User: My target is a bacterial DUF1311 domain-containing protein, and my binder is an 88-residue minibinder.

Target: MLFVLPGQGVGEEKGEKHPIDVWVDKCFDQAPQEYSLTQDLAILKCLAQAYEMWDKELNKVYKKLMQQLNRTEKKLLKDSQRKWLVYRDAEFKFIDTWQDLPGFDAAFLRYTRKIEIIRSRVSQLELYLRKDTEE

Starting binder: MSRENMNPSEKNRDYIFRQAGKVIVDPFEKNPGDPEARQEAIKGLRFLLEEAKKFSPELAKIIEELIEEMEKPDPDEEKIKELKKKLE

The predicted pose of the binder on its target:
């Protein structure tokens, strides 16, 4: 139920973006539009903020899900999340060393890849949420 | 606050922003006599400084020292190299 959106085609963009993705698009639009050091730094600032927003979103979804689970389910999800955090840290270390890109492209790649790891976990946990109330 | 006191999100930002600092300084190191390269580096470091103050006093201090040295009439290239190495 987490991804029930009207008019969605198979394998295509749904037409609605997560509010964080909408915020990021606007942040990029407000950056200088010419190639420059100032543009690069503005984009880096946007990505750093997006990372924090997704990290907070993960914690929010995890806490909401834990409120819905019984005792056994809580123990299993807690163990799963702990192991996911170990995986995340190992993957972040690999990302930090993968590909020797010039200039700011390395920073952009690393933030983008790390954001996607967190976003993917948010999506996974959202699949477990019940749609009983929206508070 | 030292690196050891940062949470995981702050540590990740500190690492990436240190790499950004090195990228900003690289063109100045390659052409230290070029006043435009120096001024562009100082501009970028000032932007980075304002962000670093939010999460890493250690990184902010390194950036402040880089800016201070680059603003001298005759910047010490070896000191800048040492400061850049602290970004690693």

What is the site like?

Advisor: It is mostly helical. The target offers hydrophobic side chains, including Leu37, Leu41, Leu44, Phe104 and Tyr111, alongside charged ones such as Lys45, Glu52, Asp96, Arg110 and Lys114. All structures and outcomes here come from computation, not experiment. Each trial modifies the template, meaning the best design so far.

User: Do Pro27 to Phe and Phe47 to Ile make the binder stick better?

Advisor: Yes, predicted binding improves, and this becomes the template. Pro27, in the binder's first helix, has no lasting contact, whereas Phe27 reaches target Leu37. In the second helix, Ile47 keeps the contact with target Leu41 and adds Thr38. Binder Glu40 also gains a hydrogen bond to the target's Leu37 backbone. Covering more hydrophobic surface may help, though neither substitution is tested alone.

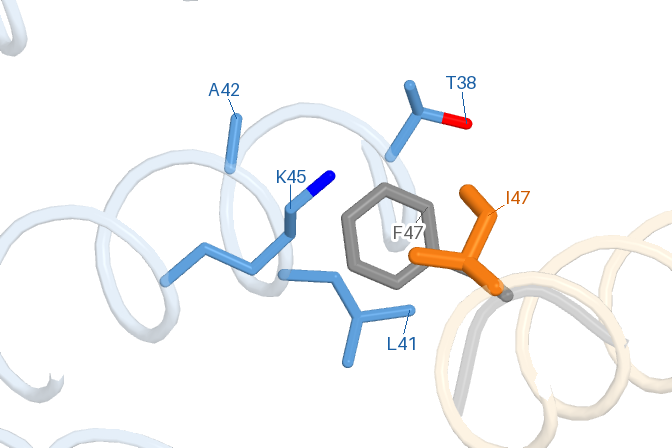
Phe47 to Ile beside target Thr38, Leu41, Ala42 and Lys45, with the old side chain gray, the new orange and target residues blue. Here and below, any dashes link polar atoms that lie close in one sampled model; the text follows the consensus of the predictions, so the two can differ.

User: With Phe17 to Leu and Ile24 to Val, is binding tighter or looser?

Advisor: Looser, in the prediction, so the template stays. Phe17 rests against target Leu44 and Ala48, while Leu17 finds no steady partner. Val24 keeps target Leu41 but trades Phe104 for Leu37, and the binder shifts. The smaller side chains probably fill this surface less well.

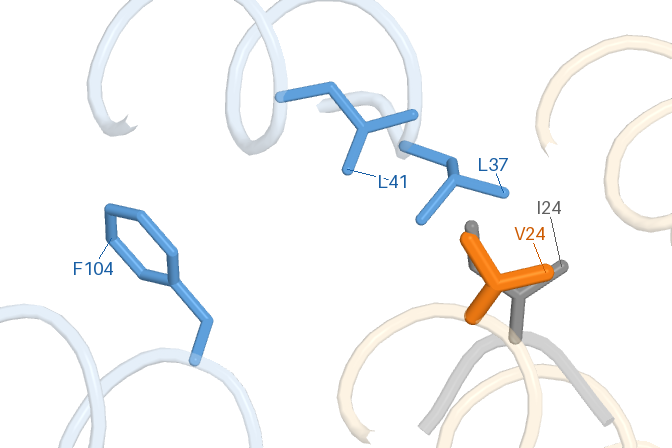
Ile24 to Val near target Leu37, Leu41 and Phe104.

User: Would you expect Ser9 to Thr with Gly44 to Ala to loosen the hold?

Advisor: No, the computed hold is about unchanged, and neither is kept. Ser9 hydrogen-bonds to target Glu52; Thr9 bonds to Asp55 instead and lies against Tyr51 and Glu52. Gly44 grazes target Leu41, while Ala44 meets Leu37. Binder Ile24 loses target Leu41, perhaps offsetting those gains.

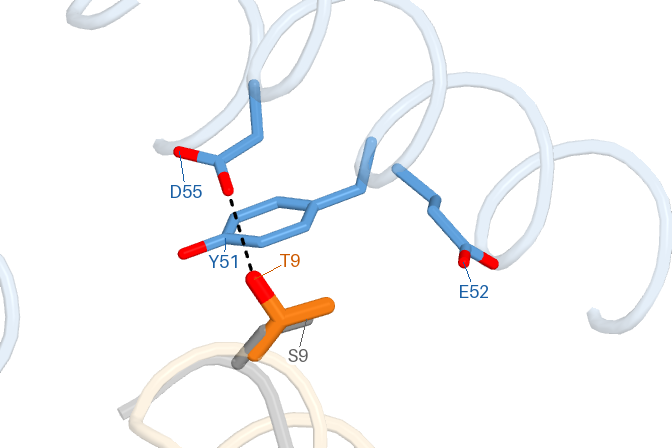
Ser9 to Thr beside target Tyr51, Glu52 and Asp55.

User: Do Asn12 to Gly and Gln19 to Gly leave the target more firmly bound?

Advisor: No, predicted binding is far weaker, and the variant cannot be placed reliably. In the template, Asn12 hydrogen-bonds to target Lys114, while Gln19 has no stable contact. Glycine lacks a side chain and is very flexible, so the pair may both remove an interaction and destabilize the first helix.

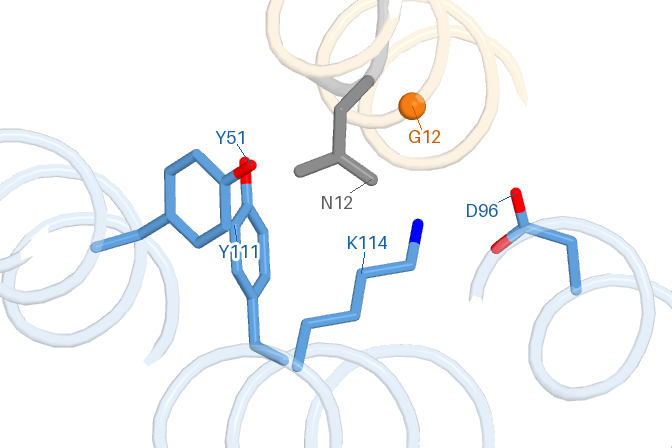
Asn12 to Gly near target Tyr51, Asp96, Tyr111 and Lys114.

User: Verdict on Arg13 to Ile with Ile16 to Val?

Advisor: Strongly detrimental, as modelled. Arg13 normally touches target Ala48, and Ile16 sits against target Ala107 and Tyr111. Shorter side chains may not reach as well, but without a trustworthy placement that remains a guess.

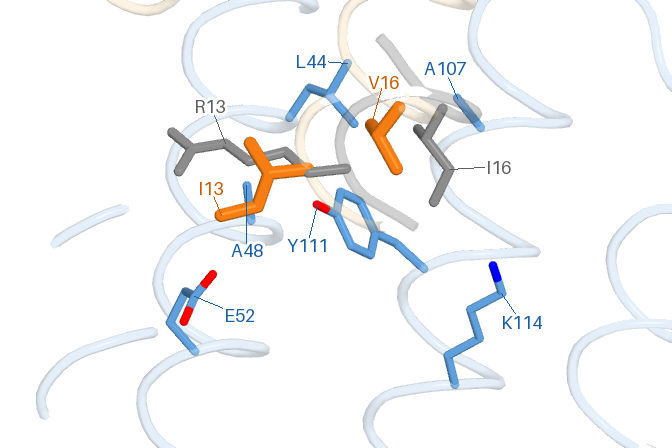
Arg13 to Ile and Ile16 to Val near target Ala48, Ala107 and Tyr111.

User: Do Glu40 to Asp and Ile47 to Leu improve binding?

Advisor: No, predicted binding worsens. Leu47 meets the same target residues as Ile47, Thr38 and Leu41. Asp40, one carbon shorter than glutamate, loses the hydrogen bond to target Leu37 and only brushes it. That loss or leucine's different branching could be responsible.

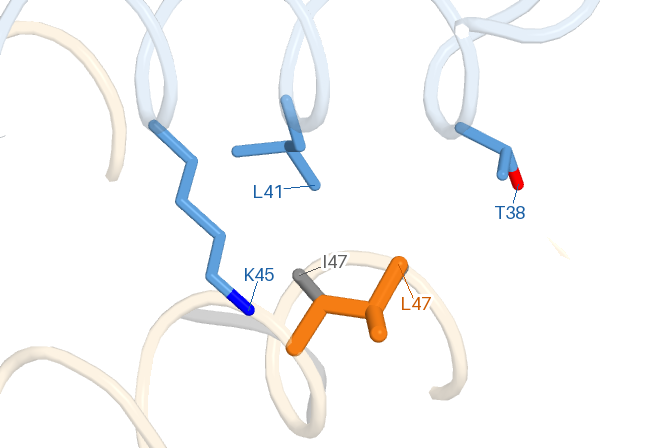
Ile47 to Leu beside target Thr38, Leu41 and Lys45.

User: Does Ile16 to Lys with Lys43 to Leu bind more tightly or more loosely than the template?

Advisor: Far more loosely, by prediction, with no dependable bound arrangement. Lys43 only skims target Thr38 in the template, whereas Ile16 nestles against target Ala107 and Tyr111. Lysine at 16 would bring positive charge near the target's Arg110 and Lys114, so repulsion is plausible.

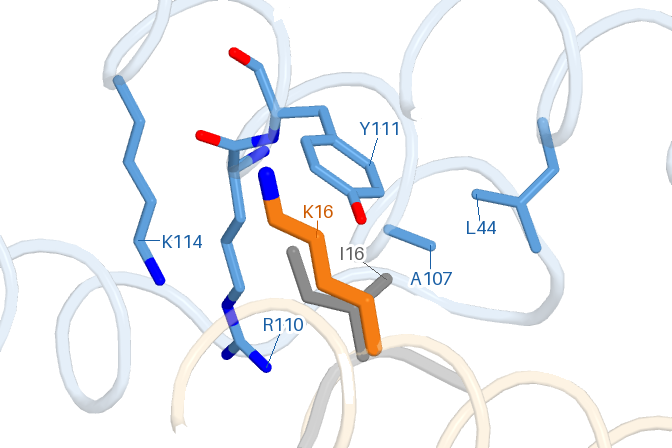
Ile16 to Lys, overlaid on the template's pose, near target Ala107, Arg110, Tyr111 and Lys114.

User: Would Tyr15 to Glu and Phe17 to His loosen the hold?

Advisor: Yes, the modelled hold loosens greatly. Tyr15 hydrogen-bonds to the backbone of target Asp96, while Glu15 touches Tyr111 instead. His17 loses phenylalanine's contacts with target Leu44 and Ala48. The binder shifts, and its Asn12 leaves target Lys114 for Glu52. An acid at 15 may be unwelcome near Asp96, and a polar ring probably suits the hydrophobic patch poorly.

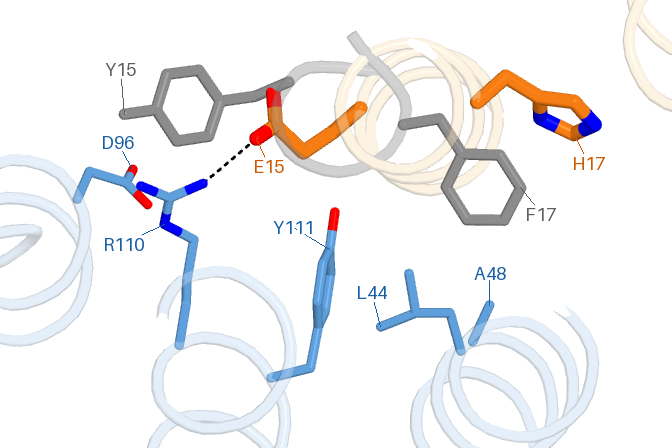
Tyr15 to Glu and Phe17 to His near target Leu44, Ala48, Asp96 and Tyr111.

User: Is the target held more firmly after Asn12 to Ser and Ile16 to Val?

Advisor: No, far less firmly, the prediction says. Ser12 still touches target Lys114 but loses the hydrogen bond. Val16 retains target Ala107 and Tyr111 and adds Leu44. Elsewhere, binder Ile24 and Ile47 lose target Phe104 and Thr38, respectively. These modest changes do not fully explain so large a drop.

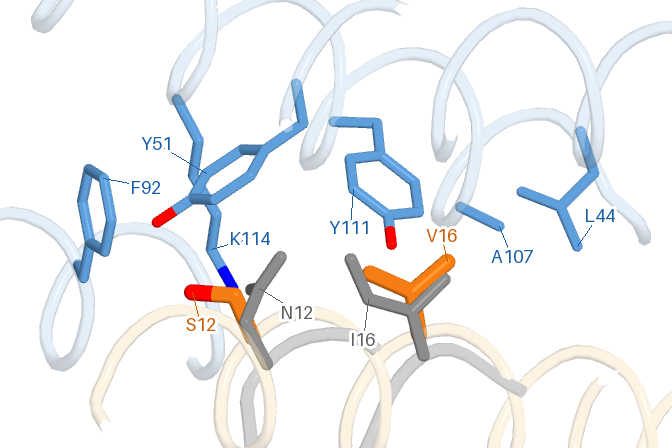
Asn12 to Ser and Ile16 to Val near target Leu44, Ala107, Tyr111 and Lys114.

User: Verdict on Val23 to Tyr with Ile47 to Met?

Advisor: Detrimental to predicted binding. Tyr23 keeps valine's contacts with target Gly103 and Phe104 and adds Leu37, while Met47 preserves those with target Thr38 and Leu41. The contacts offer no clear explanation, a reminder that touching more residues need not mean fitting better.

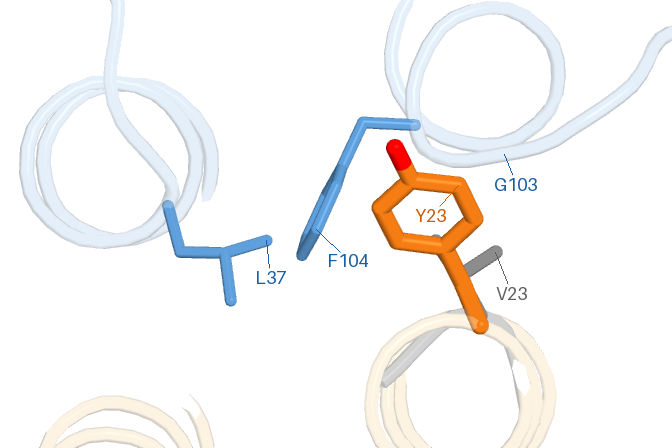
Val23 to Tyr beside target Leu37, Gly103 and Phe104.

User: Do Asn12 to Tyr and Gln19 to Glu make it stick better?

Advisor: No, computed binding is much worse. Tyr12 hydrogen-bonds to the target's Tyr111 backbone instead of Lys114, and position 19 still lacks a regular partner. Binder Tyr15 no longer lies against target Asp96, nor Ile24 against target Phe104. The bulky ring may disturb how the helix sits.

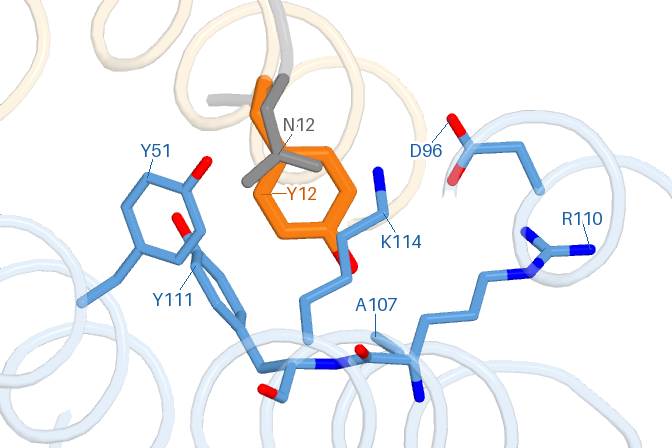
Asn12 to Tyr near target Tyr51, Asp96, Tyr111 and Lys114.

User: Tighter or looser with Arg13 to Lys and Glu40 to Lys?

Advisor: Much looser, in the prediction, and no convincing complex emerges. The template's Arg13 contacts target Ala48, and its Glu40 hydrogen-bonds to the target's Leu37 backbone. Lysine preserves the charge at 13 but reverses it at 40. The reversal is chemically more drastic, though either could matter.

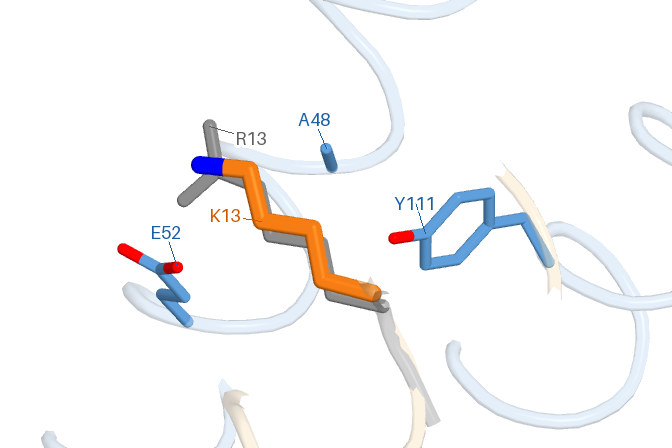
Arg13 to Lys near target Ala48, Glu52 and Tyr111.

User: Would you expect Tyr15 to Met and Glu40 to Ala to weaken the grip?

Advisor: Yes, it is expected to weaken. Met15 still touches target Asp96 but lacks the hydroxyl for bonding to its backbone. Ala40 hardly reaches target Leu37 and loses that hydrogen bond too. A new bond from binder Gln19 to target Arg110 apparently does not compensate.

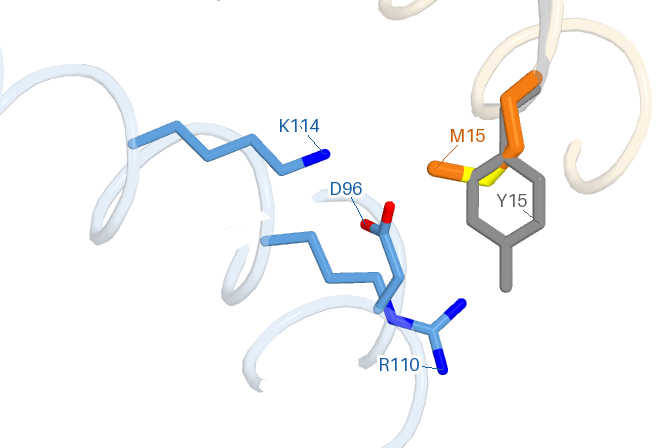
Tyr15 to Met near target Asp96, Arg110 and Lys114.

User: Do Asn12 to Asp and Ile16 to Leu leave the target more firmly bound?

Advisor: No, less firmly, as modelled. Asp12 forms a salt bridge with target Lys114 and a hydrogen bond to Tyr51, but sits close to the target's negative Asp96. Leu16 keeps target Ala107 and Tyr111 and adds Arg110, while binder Ile24 loses target Phe104. Repulsion or altered packing may outweigh the gains.

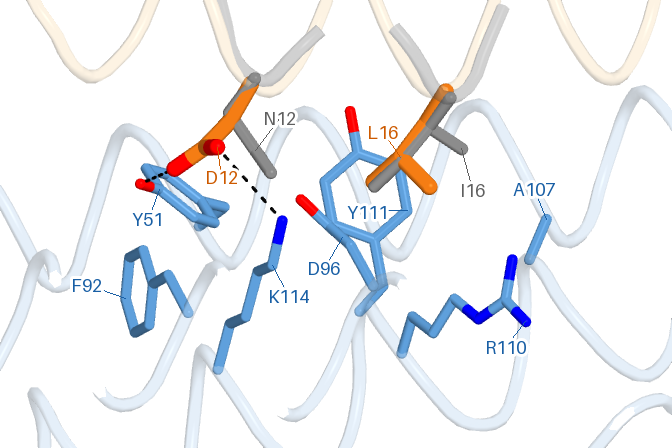
Asn12 to Asp and Ile16 to Leu near target Tyr51, Asp96, Arg110 and Lys114.

User: Verdict on Ser9 to Val with Tyr15 to Lys?

Advisor: Beneficial to predicted binding, and both enter the template. Val9 exchanges serine's hydrogen bond to target Glu52 for packing against Tyr51, Glu52 and Asp55. Lys15 replaces tyrosine's backbone bond with a salt bridge to target Asp96. Binder Asn12 also gains target Tyr51, and Gln19 bonds to target Arg110. Charge pairing and closer packing may both contribute.

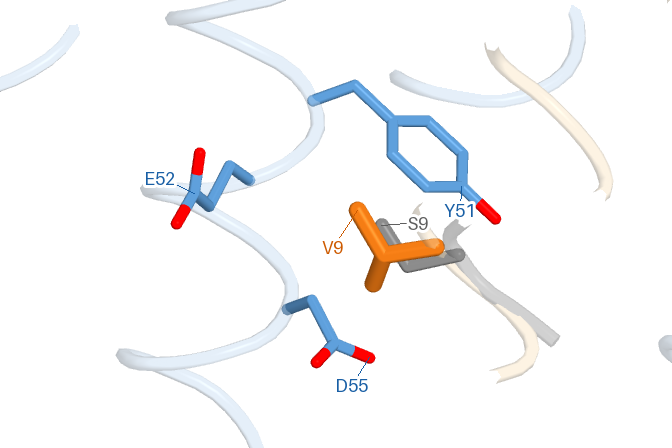
Ser9 to Val beside target Tyr51, Glu52 and Asp55.

User: Do Ile16 to Glu and Ile47 to Phe make the binder stick better?

Advisor: Yes, computed binding improves, and both are kept. Glu16 retains target Ala107 and Tyr111 and adds a salt bridge to Arg110, which may outweigh its nearness to target Asp96. Phe47, the starting residue restored, keeps target Leu41 and trades Thr38 for Ala42 and Lys45. Either substitution could account for the gain.

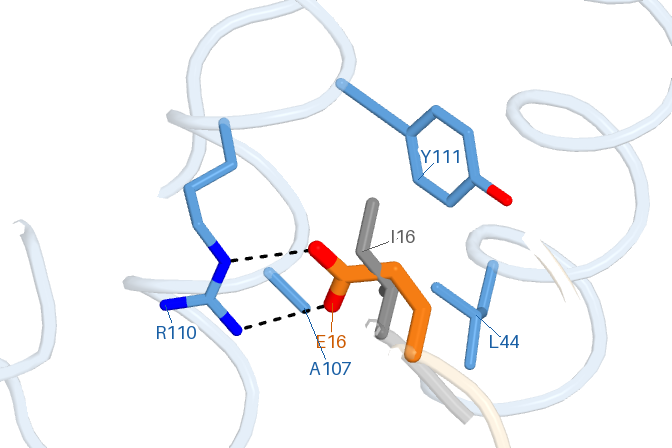
Ile16 to Glu near target Leu44, Ala107, Arg110 and Tyr111.

User: With Asn12 to Ile and Glu40 to Ile, is binding tighter or looser?

Advisor: Neither; it is predicted to bind about as well, so the template stays. Ile12 gives up hydrogen bonds to target Tyr111 and Lys114 but nestles among Tyr51, Phe92 and Tyr111. Ile40 loses the bond to target Leu37 and scarcely reaches it. Packing against the aromatic rings may offset the lost bonds.

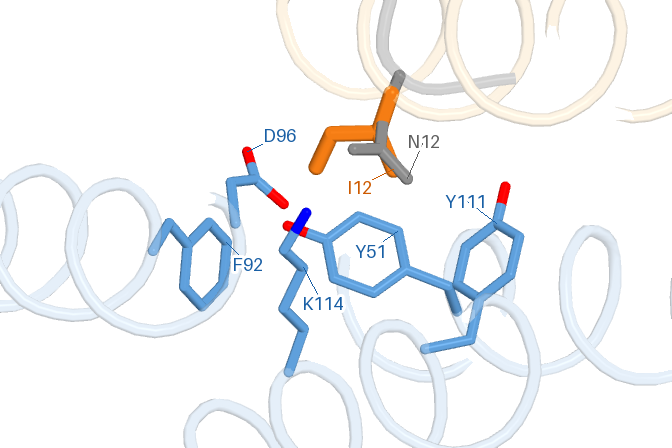
Asn12 to Ile near target Tyr51, Phe92, Tyr111 and Lys114.

User: Which design is best overall?

Advisor: The current template, predicted to bind far better than the start, with a confidently modelled interface. It carries Ser9 to Val, Tyr15 to Lys, Ile16 to Glu and Pro27 to Phe.

Final binder: MSRENMNPVEKNRDKEFRQAGKVIVDFFEKNPGDPEARQEAIKGLRFLLEEAKKFSPELAKIIEELIEEMEKPDPDEEKIKELKKKLE

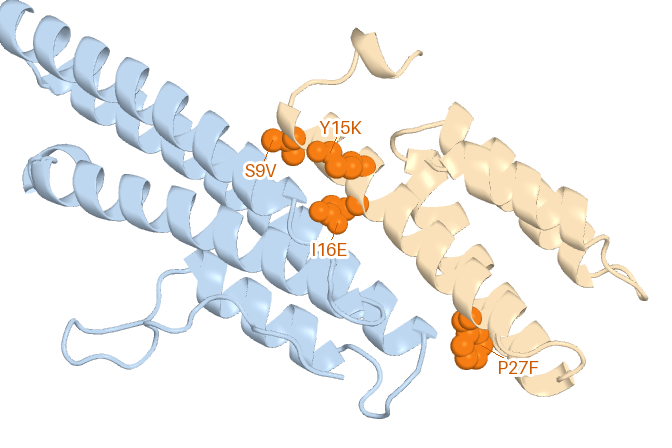
The final complex, with the target pale blue, the binder pale orange and side chains that differ from the start as orange spheres.

User: What does this target want from a binder?

Advisor: The predictions favor hydrophobic packing combined with matched charges, mostly along the binder's first helix. Because substitutions come in pairs, each position's preference is an inference.

For packing, they favor Val9 against target Tyr51, Phe17 against target Leu44 and Ala48, Ala20 and Val23 against target Phe104, and Ile24, Phe27 and Phe47 across target Leu37 and Leu41. For charge, they favor Lys15 opposite target Asp96 and Glu16 opposite target Arg110. They also support keeping binder Arg13 and the hydrogen-bonding Asn12 and Glu40, although isoleucine at both 12 and 40 is tolerated.

They argue against glycine, serine, aspartate or tyrosine at binder position 12, an acid at 15, lysine or valine at 16, smaller or polar replacements at 17, and a short or positive side chain at 40.